# Minibinder mutations against a Dinghuibacter RimI-like enzyme

The target is the ribosomal protein S18 acetylase RimI-like enzyme from Dinghuibacter.

Target sequence: MTTIRDAVIEDIPLIRRLAQDIWPATYSELLSPEQLQYMLELFYSPTALDTQMREGHRFLILEEDHVPQGFADFSEIDPPGTIKLHKLYVLPTGQGKGWGRQLLGQVIRLSEALEAHAIQLQVKRDNKARHFYEKMGFRVLHELDLEIGNGYYMRDYIMQYDLSTPTDGSA

Starting binder sequence: SLAEIREQLEYLFFFFLSSPDQEAALKAIRSYLEQVLRQYRGAGPEDREEAKELVAAFLDFLSAYVKEREEKKKQ

Folding the sequences together gives this model.
């Protein structure tokens, strides 16, 4: 039985364990176990996650038979009515089980309940995840070319899922 | 905010990992982040100090990564 719930502060150790279990499938060819642990402490420290939650990030945890299998992280951003999807991660054993689709579907439902107009995300242009988001109804909104110096550019897409249009707020 | 800086570092990390010349990418990233820190005001001096420490830890990580790759090439 699959369920998705809002995380609370007490779930921070669980979110960190999920990240620790998910990242080796992606990064073990590029990073040593020690480097992976350093990344966890740099980006997913208890303090970092606490700060994100206090700044308005909502975390969702997907559970299969009460066992955590993935998480998502989203927040309201400026301009008002826009949601940003910051993180969407599922355990590699979830490939073919639709857990990523279910997590994103819940973000969409919660964004609709917040009366948001759009959900946005940023993804590297050559990242295969782009195709997953396109299948879910996201479109490329625009290209982001950030010059970082010496002829180097960070080249990403900003992708958007449109949640407009309720007929009006009184319907 | 510190959350926004941390997220930018994650994007730069993915860029770095996919770069064909990681040593050159690291130089560019270092210069870019030094400019970001010069413009960062945060909520006050403590917040600015946390941002500096975060960026320094990130750059140290990338530097160590490049060094380890060079040592593997010698083997």
């Amino acid at each position: 039985m699959t369920t998705i719930r809002d995380a609370v502060i007490e779930d921070i150790p669980l979110i960190r364990r999920l990240a620790q279990d998910i990242w080796p499938a992606t990064y073990s060819e590029l990073l040593s176990p020690e480097q992976l642990q350093y990344m966890l402490e740099l980006f997913y420290s208890p303090t970092a996650l606490d700060t994100q939650m206090r700044e308005g990030h909502r975390f969702l945890i997907l559970e299969e038979d009460h066992v955590p299998q993935g998480f998502a992280d989203f927040s309201e951003i400026d301009p008002p009515g826009t949601i940003k999807l910051h993180k969407l991660y599922v355990l590699p054993t979830g490939q073919g089980k639709g857990w990523g689709r279910q997590l994103l579907g819940q973000v969409i439902r919660l964004s609709e309940a917040l009366e948001a107009h759009a959900i946005q995300l940023q993804v590297k242009r050559d990242n295969k995840a782009r195709h997953f988001y396109e299948k879910m109804g996201f479109r490329v909104l625009h290209e982001l070319d950030l010059e970082i110096g010496n002829g180097y550019y960070m080249r990403d897409y900003i992708m958007q899922y449109d949640l407009s249009t309720p007929t009006d707020g009184s319907a | 905010s510190l959350a926004e800086i941390r997220e930018q570092l994650e994007y730069l990390f993915f860029f770095f990992l996919s770069s064909p010349d990681q040593e050159a990418a690291l130089k560019a990233i270092r210069s870019y982040l030094e400019q970001v820190l010069r413009q960062y005001r945060g909520a006050g001096p403590e917040d600015r100090e946390e941002a500096k420490e975060l960026v320094a830890a990130f750059l140290d990580f990338l530097s160590a990564y490049v060094k380890e790759r060079e040592e593997k090439k010698k083997q």

All structures and binding effects here are computed rather than measured, and may be mistaken.

## Step 1: glutamate 7 to aspartate, tyrosine 11 to arginine, serine 18 to alanine

These mutations in the binder's first helix leave predicted affinity about the same, so the starting sequence remains the working design. Glu7 forms a salt bridge with target Lys84 and a hydrogen bond to His86, and the shorter aspartate holds neither. Ala18 lacks the hydroxyl that bonds to target Lys124, while Arg11 takes over the tyrosine's packing against target Gln122 and Met154. The lost polar contacts seem dispensable in this combination.

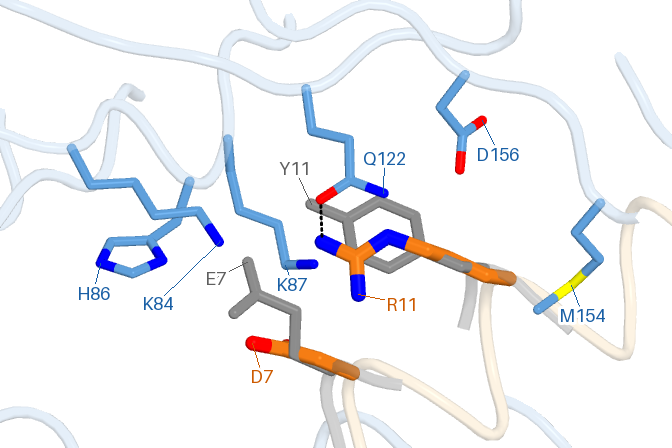
Tyrosine 11 to arginine and glutamate 7 to aspartate near target Lys84, His86, Gln122 and Met154, with old side chains gray, new ones orange and target residues blue. These views use one predicted model apiece and draw its polar contacts as dashes; some don't hold up in repeat predictions, and the text doesn't count them.

## Step 2: phenylalanine 13 to glutamate, phenylalanine 14 to tryptophan

The pair is computed to be strongly unfavorable and is dropped. In helix 1, Phe13 lies against target Leu31 and Met39, and Phe14 against target Tyr27. The variant cannot be placed reliably on the target. Putting a carboxylate among nonpolar side chains is a likely cause, though the bulkier tryptophan may contribute.

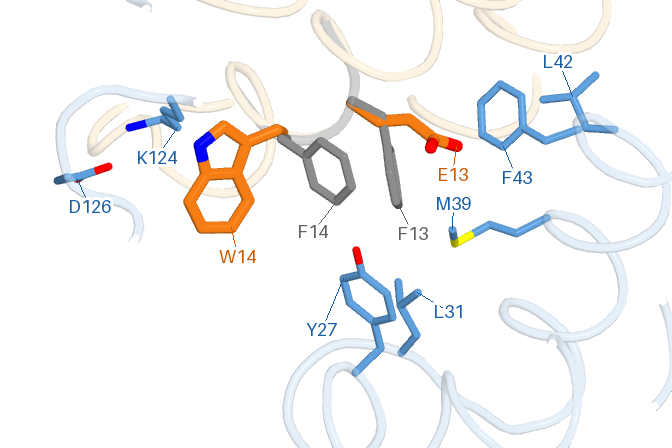
Phenylalanine 13 to glutamate and phenylalanine 14 to tryptophan, overlaid on the earlier pose near target Tyr27, Leu31 and Met39.

## Step 3: alanine 3 to serine, aspartate 21 to serine, tyrosine 32 to phenylalanine

Predicted affinity is lower, and the working design stands. Ser3 adds a hydrogen bond to target Glu55, and Ser21, in the loop after helix 1, settles against target Tyr152. In helix 2, however, Phe32 fails to keep the tyrosine's packing on target Leu146 and Ile148, and binder Ala28 loses Tyr152. The losses along these target strands may outweigh the gains.

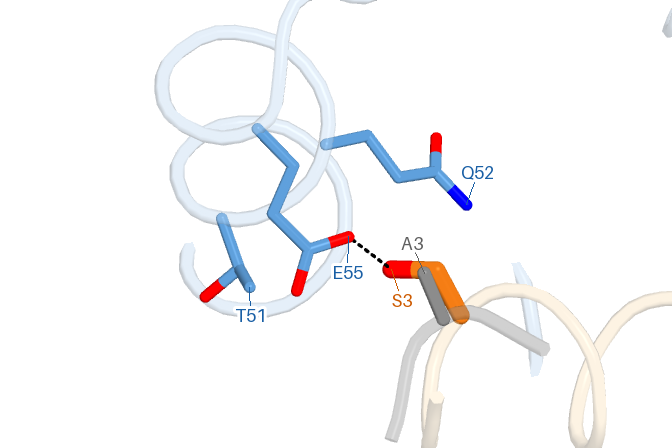
Alanine 3 to serine beside target Thr51, Gln52 and Glu55.

## Step 4: glutamine 8 to glutamate, glutamate 68 to leucine

The effect is computed to be neutral, and neither mutation is kept. Position 8 in helix 1 only grazes target Leu146 with either side chain. In helix 3, leucine cannot reproduce the hydrogen bond from Glu68 to target Gln35, which suggests that this bond contributes little.

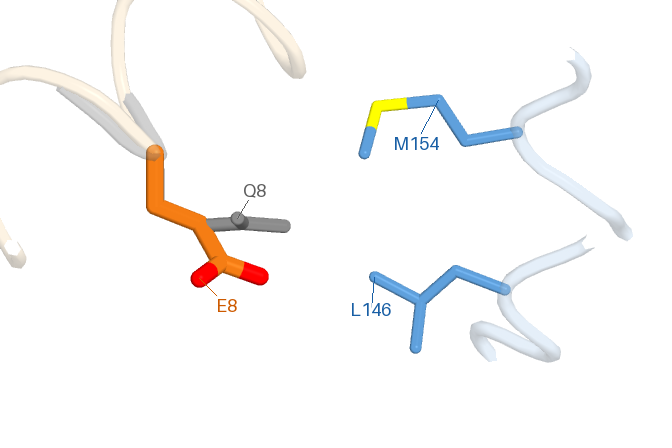
Glutamine 8 to glutamate near target Leu146 and Met154.

## Step 5: serine 18 to alanine, tyrosine 65 to lysine, glutamate 68 to leucine

This combination has lower predicted affinity and is set aside. Ala18 and Leu68 give up the hydrogen bonds to target Lys124 and Gln35, losses tolerated separately in steps 1 and 4. Suspicion therefore falls on Lys65 in helix 3, although it keeps the tyrosine's hydrogen bond to the backbone of target Leu30 and its packing on Leu31. A flexible, charged chain may cover that spot less well than a ring, but the contacts do not settle it.

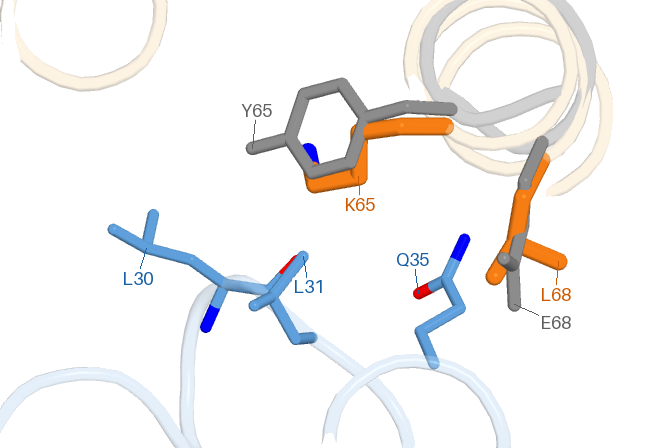
Tyrosine 65 to lysine and glutamate 68 to leucine beside target Leu30, Leu31 and Gln35.

## Step 6: serine 1 to glycine, alanine 24 to glycine

Together the glycines are computed to be favorable, and the variant becomes the working design. Neither makes much contact: Gly1 brushes target Glu55, and Gly24 in helix 2 gives up most of the alanine's packing on target Tyr152. The gains appear nearby, where binder Asp21 now hydrogen bonds to Tyr152, and binder Ala3 packs on target Gln52 and bonds through its backbone to Glu55. Removing side chains may let the binder sit closer at both sites, though binder Arg6 loses contact with target Phe43, and binder Leu12 with Met154.

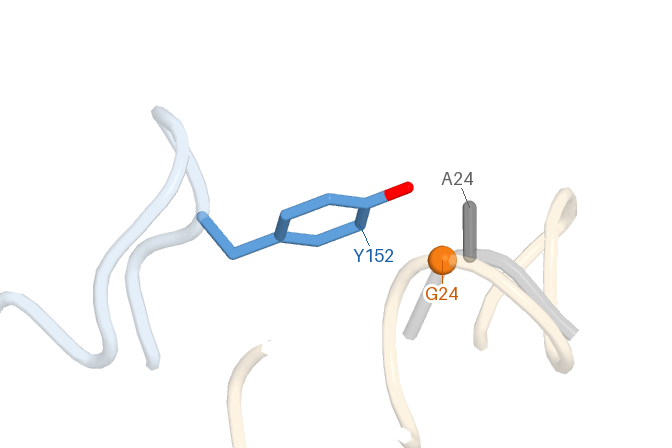
Alanine 24 to glycine next to target Tyr152.

## Step 7: tyrosine 11 to lysine, glutamate 50 to arginine

Predicted affinity hardly moves, so the working design is unchanged. Tyr11 here hydrogen bonds to target Lys84 and packs on Gln122 and Met154. Lys11 keeps only Gln122 and brings a positive charge close to Lys84, with little apparent net cost. Position 50 in helix 3 goes from skimming target Thr47 to having no lasting contact.

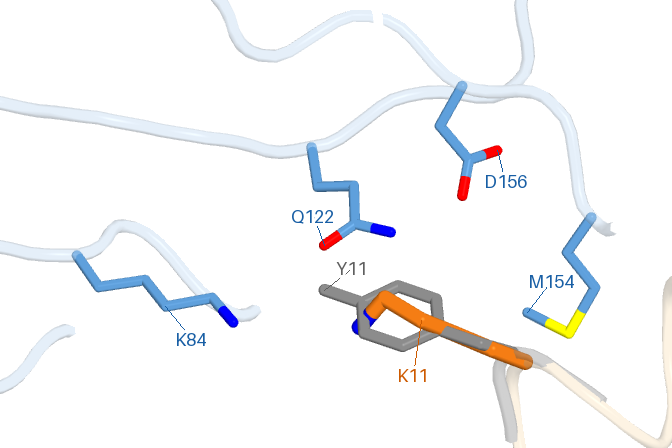
Tyrosine 11 to lysine among target Lys84, Gln122, Met154 and Asp156.

## Step 8: leucine 9 to isoleucine, isoleucine 29 to lysine

Predicted affinity is much lower, and both mutations are discarded. The contacts explain little: position 9 still packs on target Phe43, and position 29 still just reaches target Ile148. The cost may lie within the binder, since the β-branched isoleucine suits helix 1 less well than leucine, and lysine could disturb the nonpolar packing of helix 2.

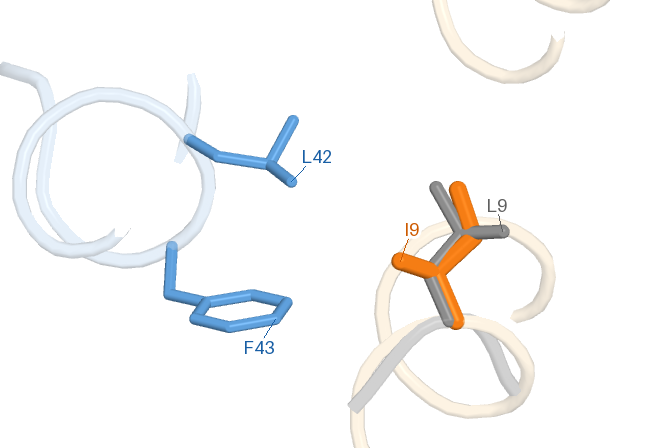
Leucine 9 to isoleucine beside target Leu42 and Phe43.

## Step 9: alanine 3 to valine, leucine 12 to alanine

These helix 1 mutations are computed to be unfavorable and are not carried forward. Val3 extends its packing to target Thr51 but loses the backbone hydrogen bond to Glu55, and binder Glu4 ends up near that same negative charge. Ala12 is too short to keep the leucine's contact with target Ile148. Either mutation could account for the decline.

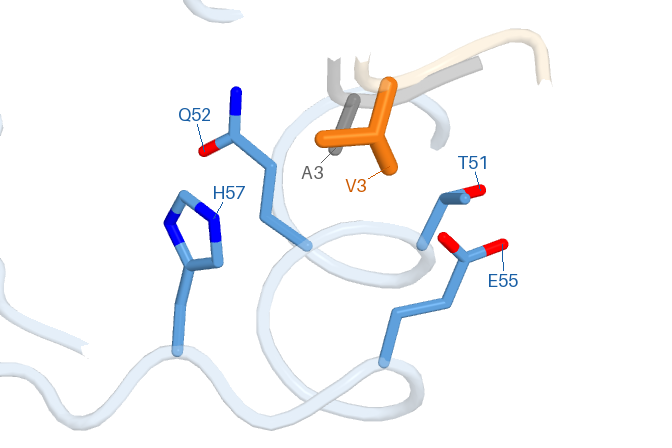
Alanine 3 to valine near target Thr51, Gln52, Glu55 and His57.

## Step 10: leucine 2 to lysine, glycine 24 to isoleucine

The result is a far lower predicted affinity, with no dependable binding pose, and the working design is retained. Before the change, Leu2 bonds through its backbone to target Glu55, and Gly24 sits just off target Tyr152. A branched side chain at 24 plausibly crowds that ring, consistent with step 6, but Lys2 cannot be cleared of a role.

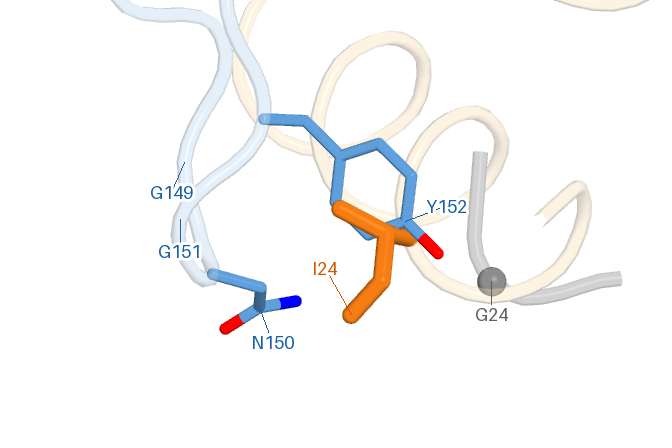
Glycine 24 to isoleucine, overlaid on the earlier pose beside target Gly149, Asn150, Gly151 and Tyr152.

## Step 11: serine 31 to glutamine, tyrosine 32 to arginine

With this helix 2 pair, predicted affinity is higher, and both mutations join the working design. Ser31 has no lasting target contact, whereas the longer glutamine reaches target Asn150 for a hydrogen bond. Arg32 gives up target Leu146 but still packs on Ile148, as its long aliphatic stem allows. Elsewhere, binder Leu17 gains target Leu30, and binder Ser18 loses its bond to Lys124. The benefit cannot be assigned to one mutation.

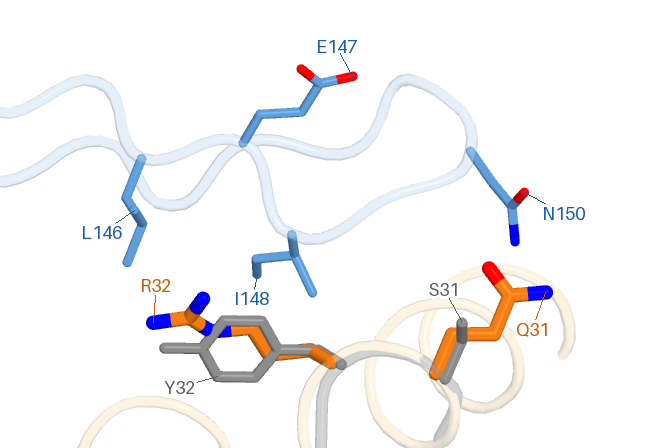
Serine 31 to glutamine and tyrosine 32 to arginine along target Leu146, Glu147, Ile148 and Asn150.

## Step 12: leucine 9 to phenylalanine, phenylalanine 13 to tyrosine

Enlarging both residues is computed to be highly unfavorable, and the variant is dropped. Phe9 adds target Leu42 to its contact with Phe43. Tyr13 keeps target Leu31 and Met39 and gains Phe43, but loses Trp23 and Tyr27. Binder Leu17, Leu54 and Phe58 also each lose a contact. The extra bulk and hydroxyl probably disrupt a closely fitted nonpolar patch.

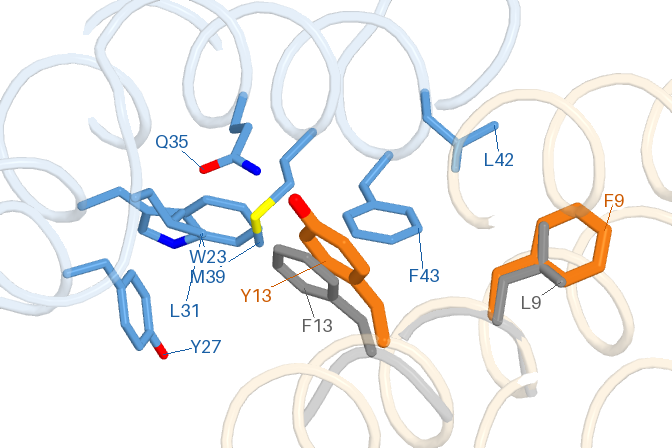
Leucine 9 to phenylalanine and phenylalanine 13 to tyrosine among target Trp23, Tyr27, Leu31, Met39, Leu42 and Phe43.

## Step 13: phenylalanine 14 to methionine, phenylalanine 15 to tryptophan

Predicted affinity is essentially unchanged, and neither mutation is adopted. Met14 retains little of the packing on target Tyr27. Trp15 preserves the contacts with target Ile148, Tyr152 and Met154, and adds a hydrogen bond to the backbone of Tyr153, something phenylalanine's ring cannot donate. The gain and loss may cancel, or both may be small.

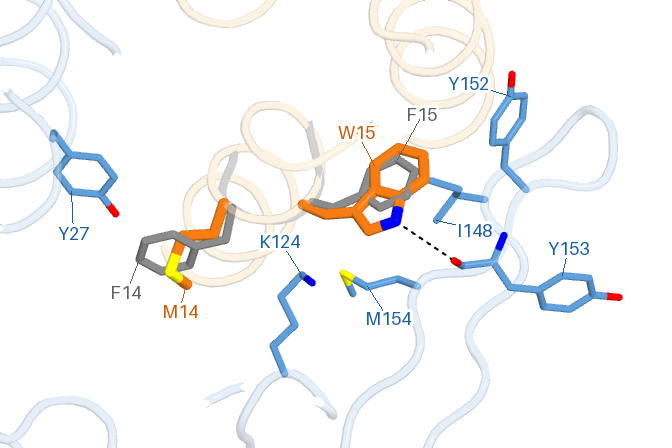
Phenylalanine 14 to methionine and phenylalanine 15 to tryptophan near target Tyr27, Ile148, Tyr152, Tyr153 and Met154.

## Step 14: phenylalanine 13 to aspartate, arginine 32 to glutamate

The two acidic residues are computed to be very unfavorable and are rejected. No trustworthy pose remains. Phe13 is surrounded by target Trp23, Tyr27, Leu31 and Met39, and Arg32 rests on target Ile148. As in step 2, burying a charge at position 13 is the likely problem, although Glu32 may add to it.

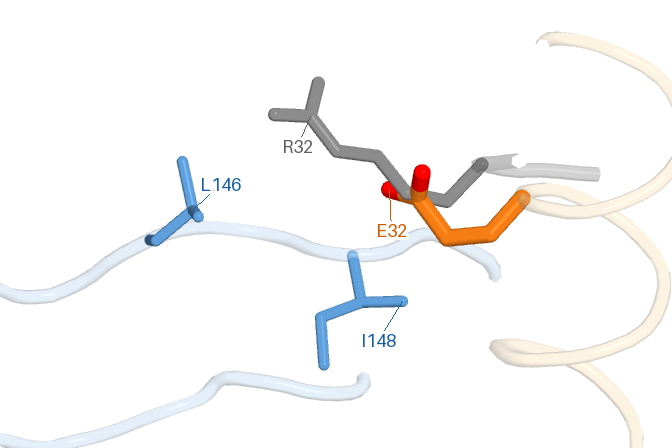
Arginine 32 to glutamate, overlaid on the earlier pose near target Leu146 and Ile148.

## Step 15: tyrosine 11 to glutamine, phenylalanine 14 to glutamine, phenylalanine 58 to leucine

Replacing these aromatic residues gives higher predicted affinity, and all three mutations enter the working design. Gln14 swaps packing on target Tyr27 for a hydrogen bond to it. Gln11 only brushes target Gln122 and Met154, and Leu58 in helix 3 largely withdraws from target Met39 and Leu42. Meanwhile, binder Phe13 trades target Leu31 for Phe43, and binder Ser18 regains its bond to Lys124. Smaller neighbors may let Phe13 seat better, but no mutation is tested alone.

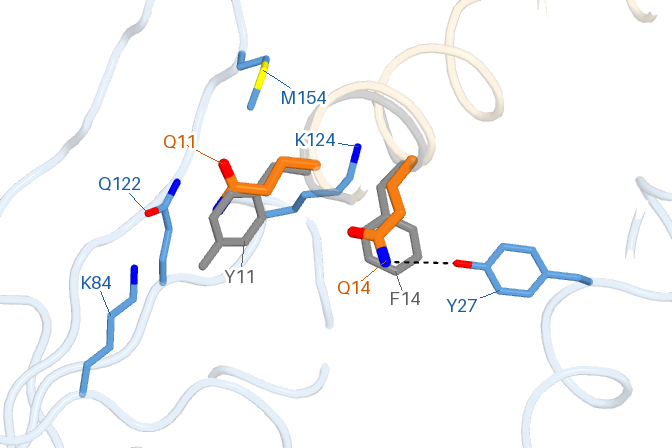
Tyrosine 11 to glutamine and phenylalanine 14 to glutamine near target Tyr27, Gln122, Lys124 and Met154.

## Step 16: glutamine 11 to methionine, tyrosine 65 to glutamate

Predicted affinity is lower with this pair, which is not kept. Met11 packs on target Met154. Glu65 forms a hydrogen bond to target Gln35, but loses the tyrosine's bond to the Leu30 backbone and its packing on Leu31 and Gln35. Binder Ser18 also lets go of target Lys124. Since position 11 tolerates varied side chains, the missing ring at 65 is the likelier cause, in line with step 5.

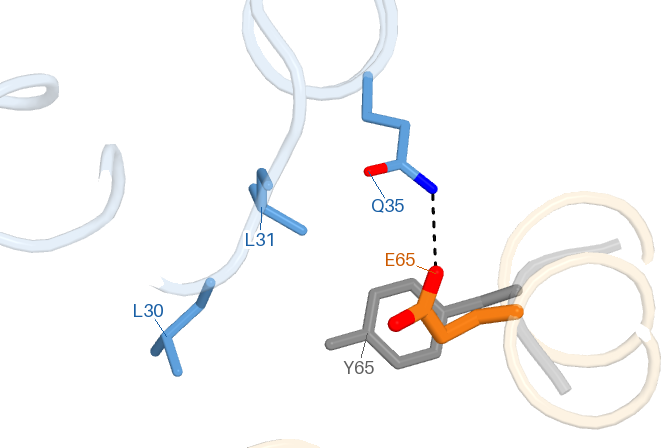
Tyrosine 65 to glutamate beside target Leu30, Leu31 and Gln35.

## Step 17: arginine 6 to leucine, leucine 9 to lysine

These mutations are computed to be severely unfavorable and are discarded, with the variant's pose left uncertain. Arg6 hydrogen bonds to the backbone of target Leu42 and packs on Ala48, while Leu9 rests on target Phe43. A leucine side chain cannot donate that bond, and lysine brings charge to a nonpolar contact, so both may do harm.

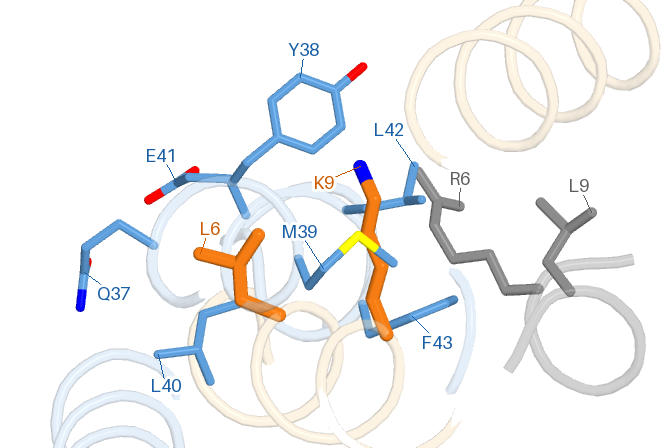
Arginine 6 to leucine and leucine 9 to lysine, overlaid on the earlier pose near target Tyr38, Met39, Leu42 and Phe43.

## The final design and what the target wants

The best design comes from step 15 and carries the mutations of steps 6, 11 and 15. Its predicted affinity is much higher than the starting binder's, and its interface is modelled with confidence.

Final binder sequence: GLAEIREQLEQLFQFFLSSPDQEGALKAIRQRLEQVLRQYRGAGPEDREEAKELVAALLDFLSAYVKEREEKKKQ

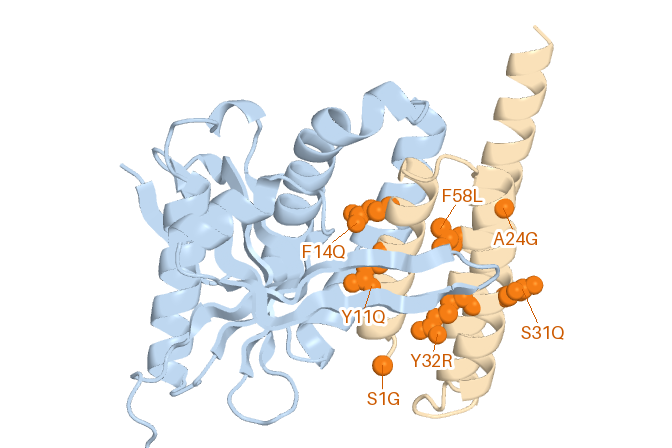
The final complex, with the target pale blue, the binder pale orange and side chains that differ from the start as orange spheres.

The predictions favor a closely fitted nonpolar center, with binder Phe13 against target Trp23, Tyr27, Met39 and Phe43, and binder Leu9 on Phe43. Every variant that alters either position fares much worse, though always alongside another mutation. Charge, added bulk and β-branching are best avoided there. Binder Leu17 and Phe61, never mutated, extend this surface, and tyrosine appears preferable to a charged residue at 65, beside target Leu30 and Leu31.

On target Ile148, Tyr152 and Met154, the predictions favor nonpolar cover from binder Leu12 and an aromatic residue at 15, with very little bulk at 24. Binder Arg32 also packs on Ile148. Gln31 arrives with it, but its bond to target Asn150 is not among the final contacts.

Around the center, the favored design keeps a small Ala3 near target Glu55, has Arg6 bonding to the target Leu42 backbone, and uses Gln14 and Asp21 to hydrogen bond to target Tyr27 and Tyr152. Large rings at binder positions 11, 14 and 58 appear unnecessary, and the polar contacts of binder Glu7, Ser18 and Glu68 seem to matter less than the fit of the center.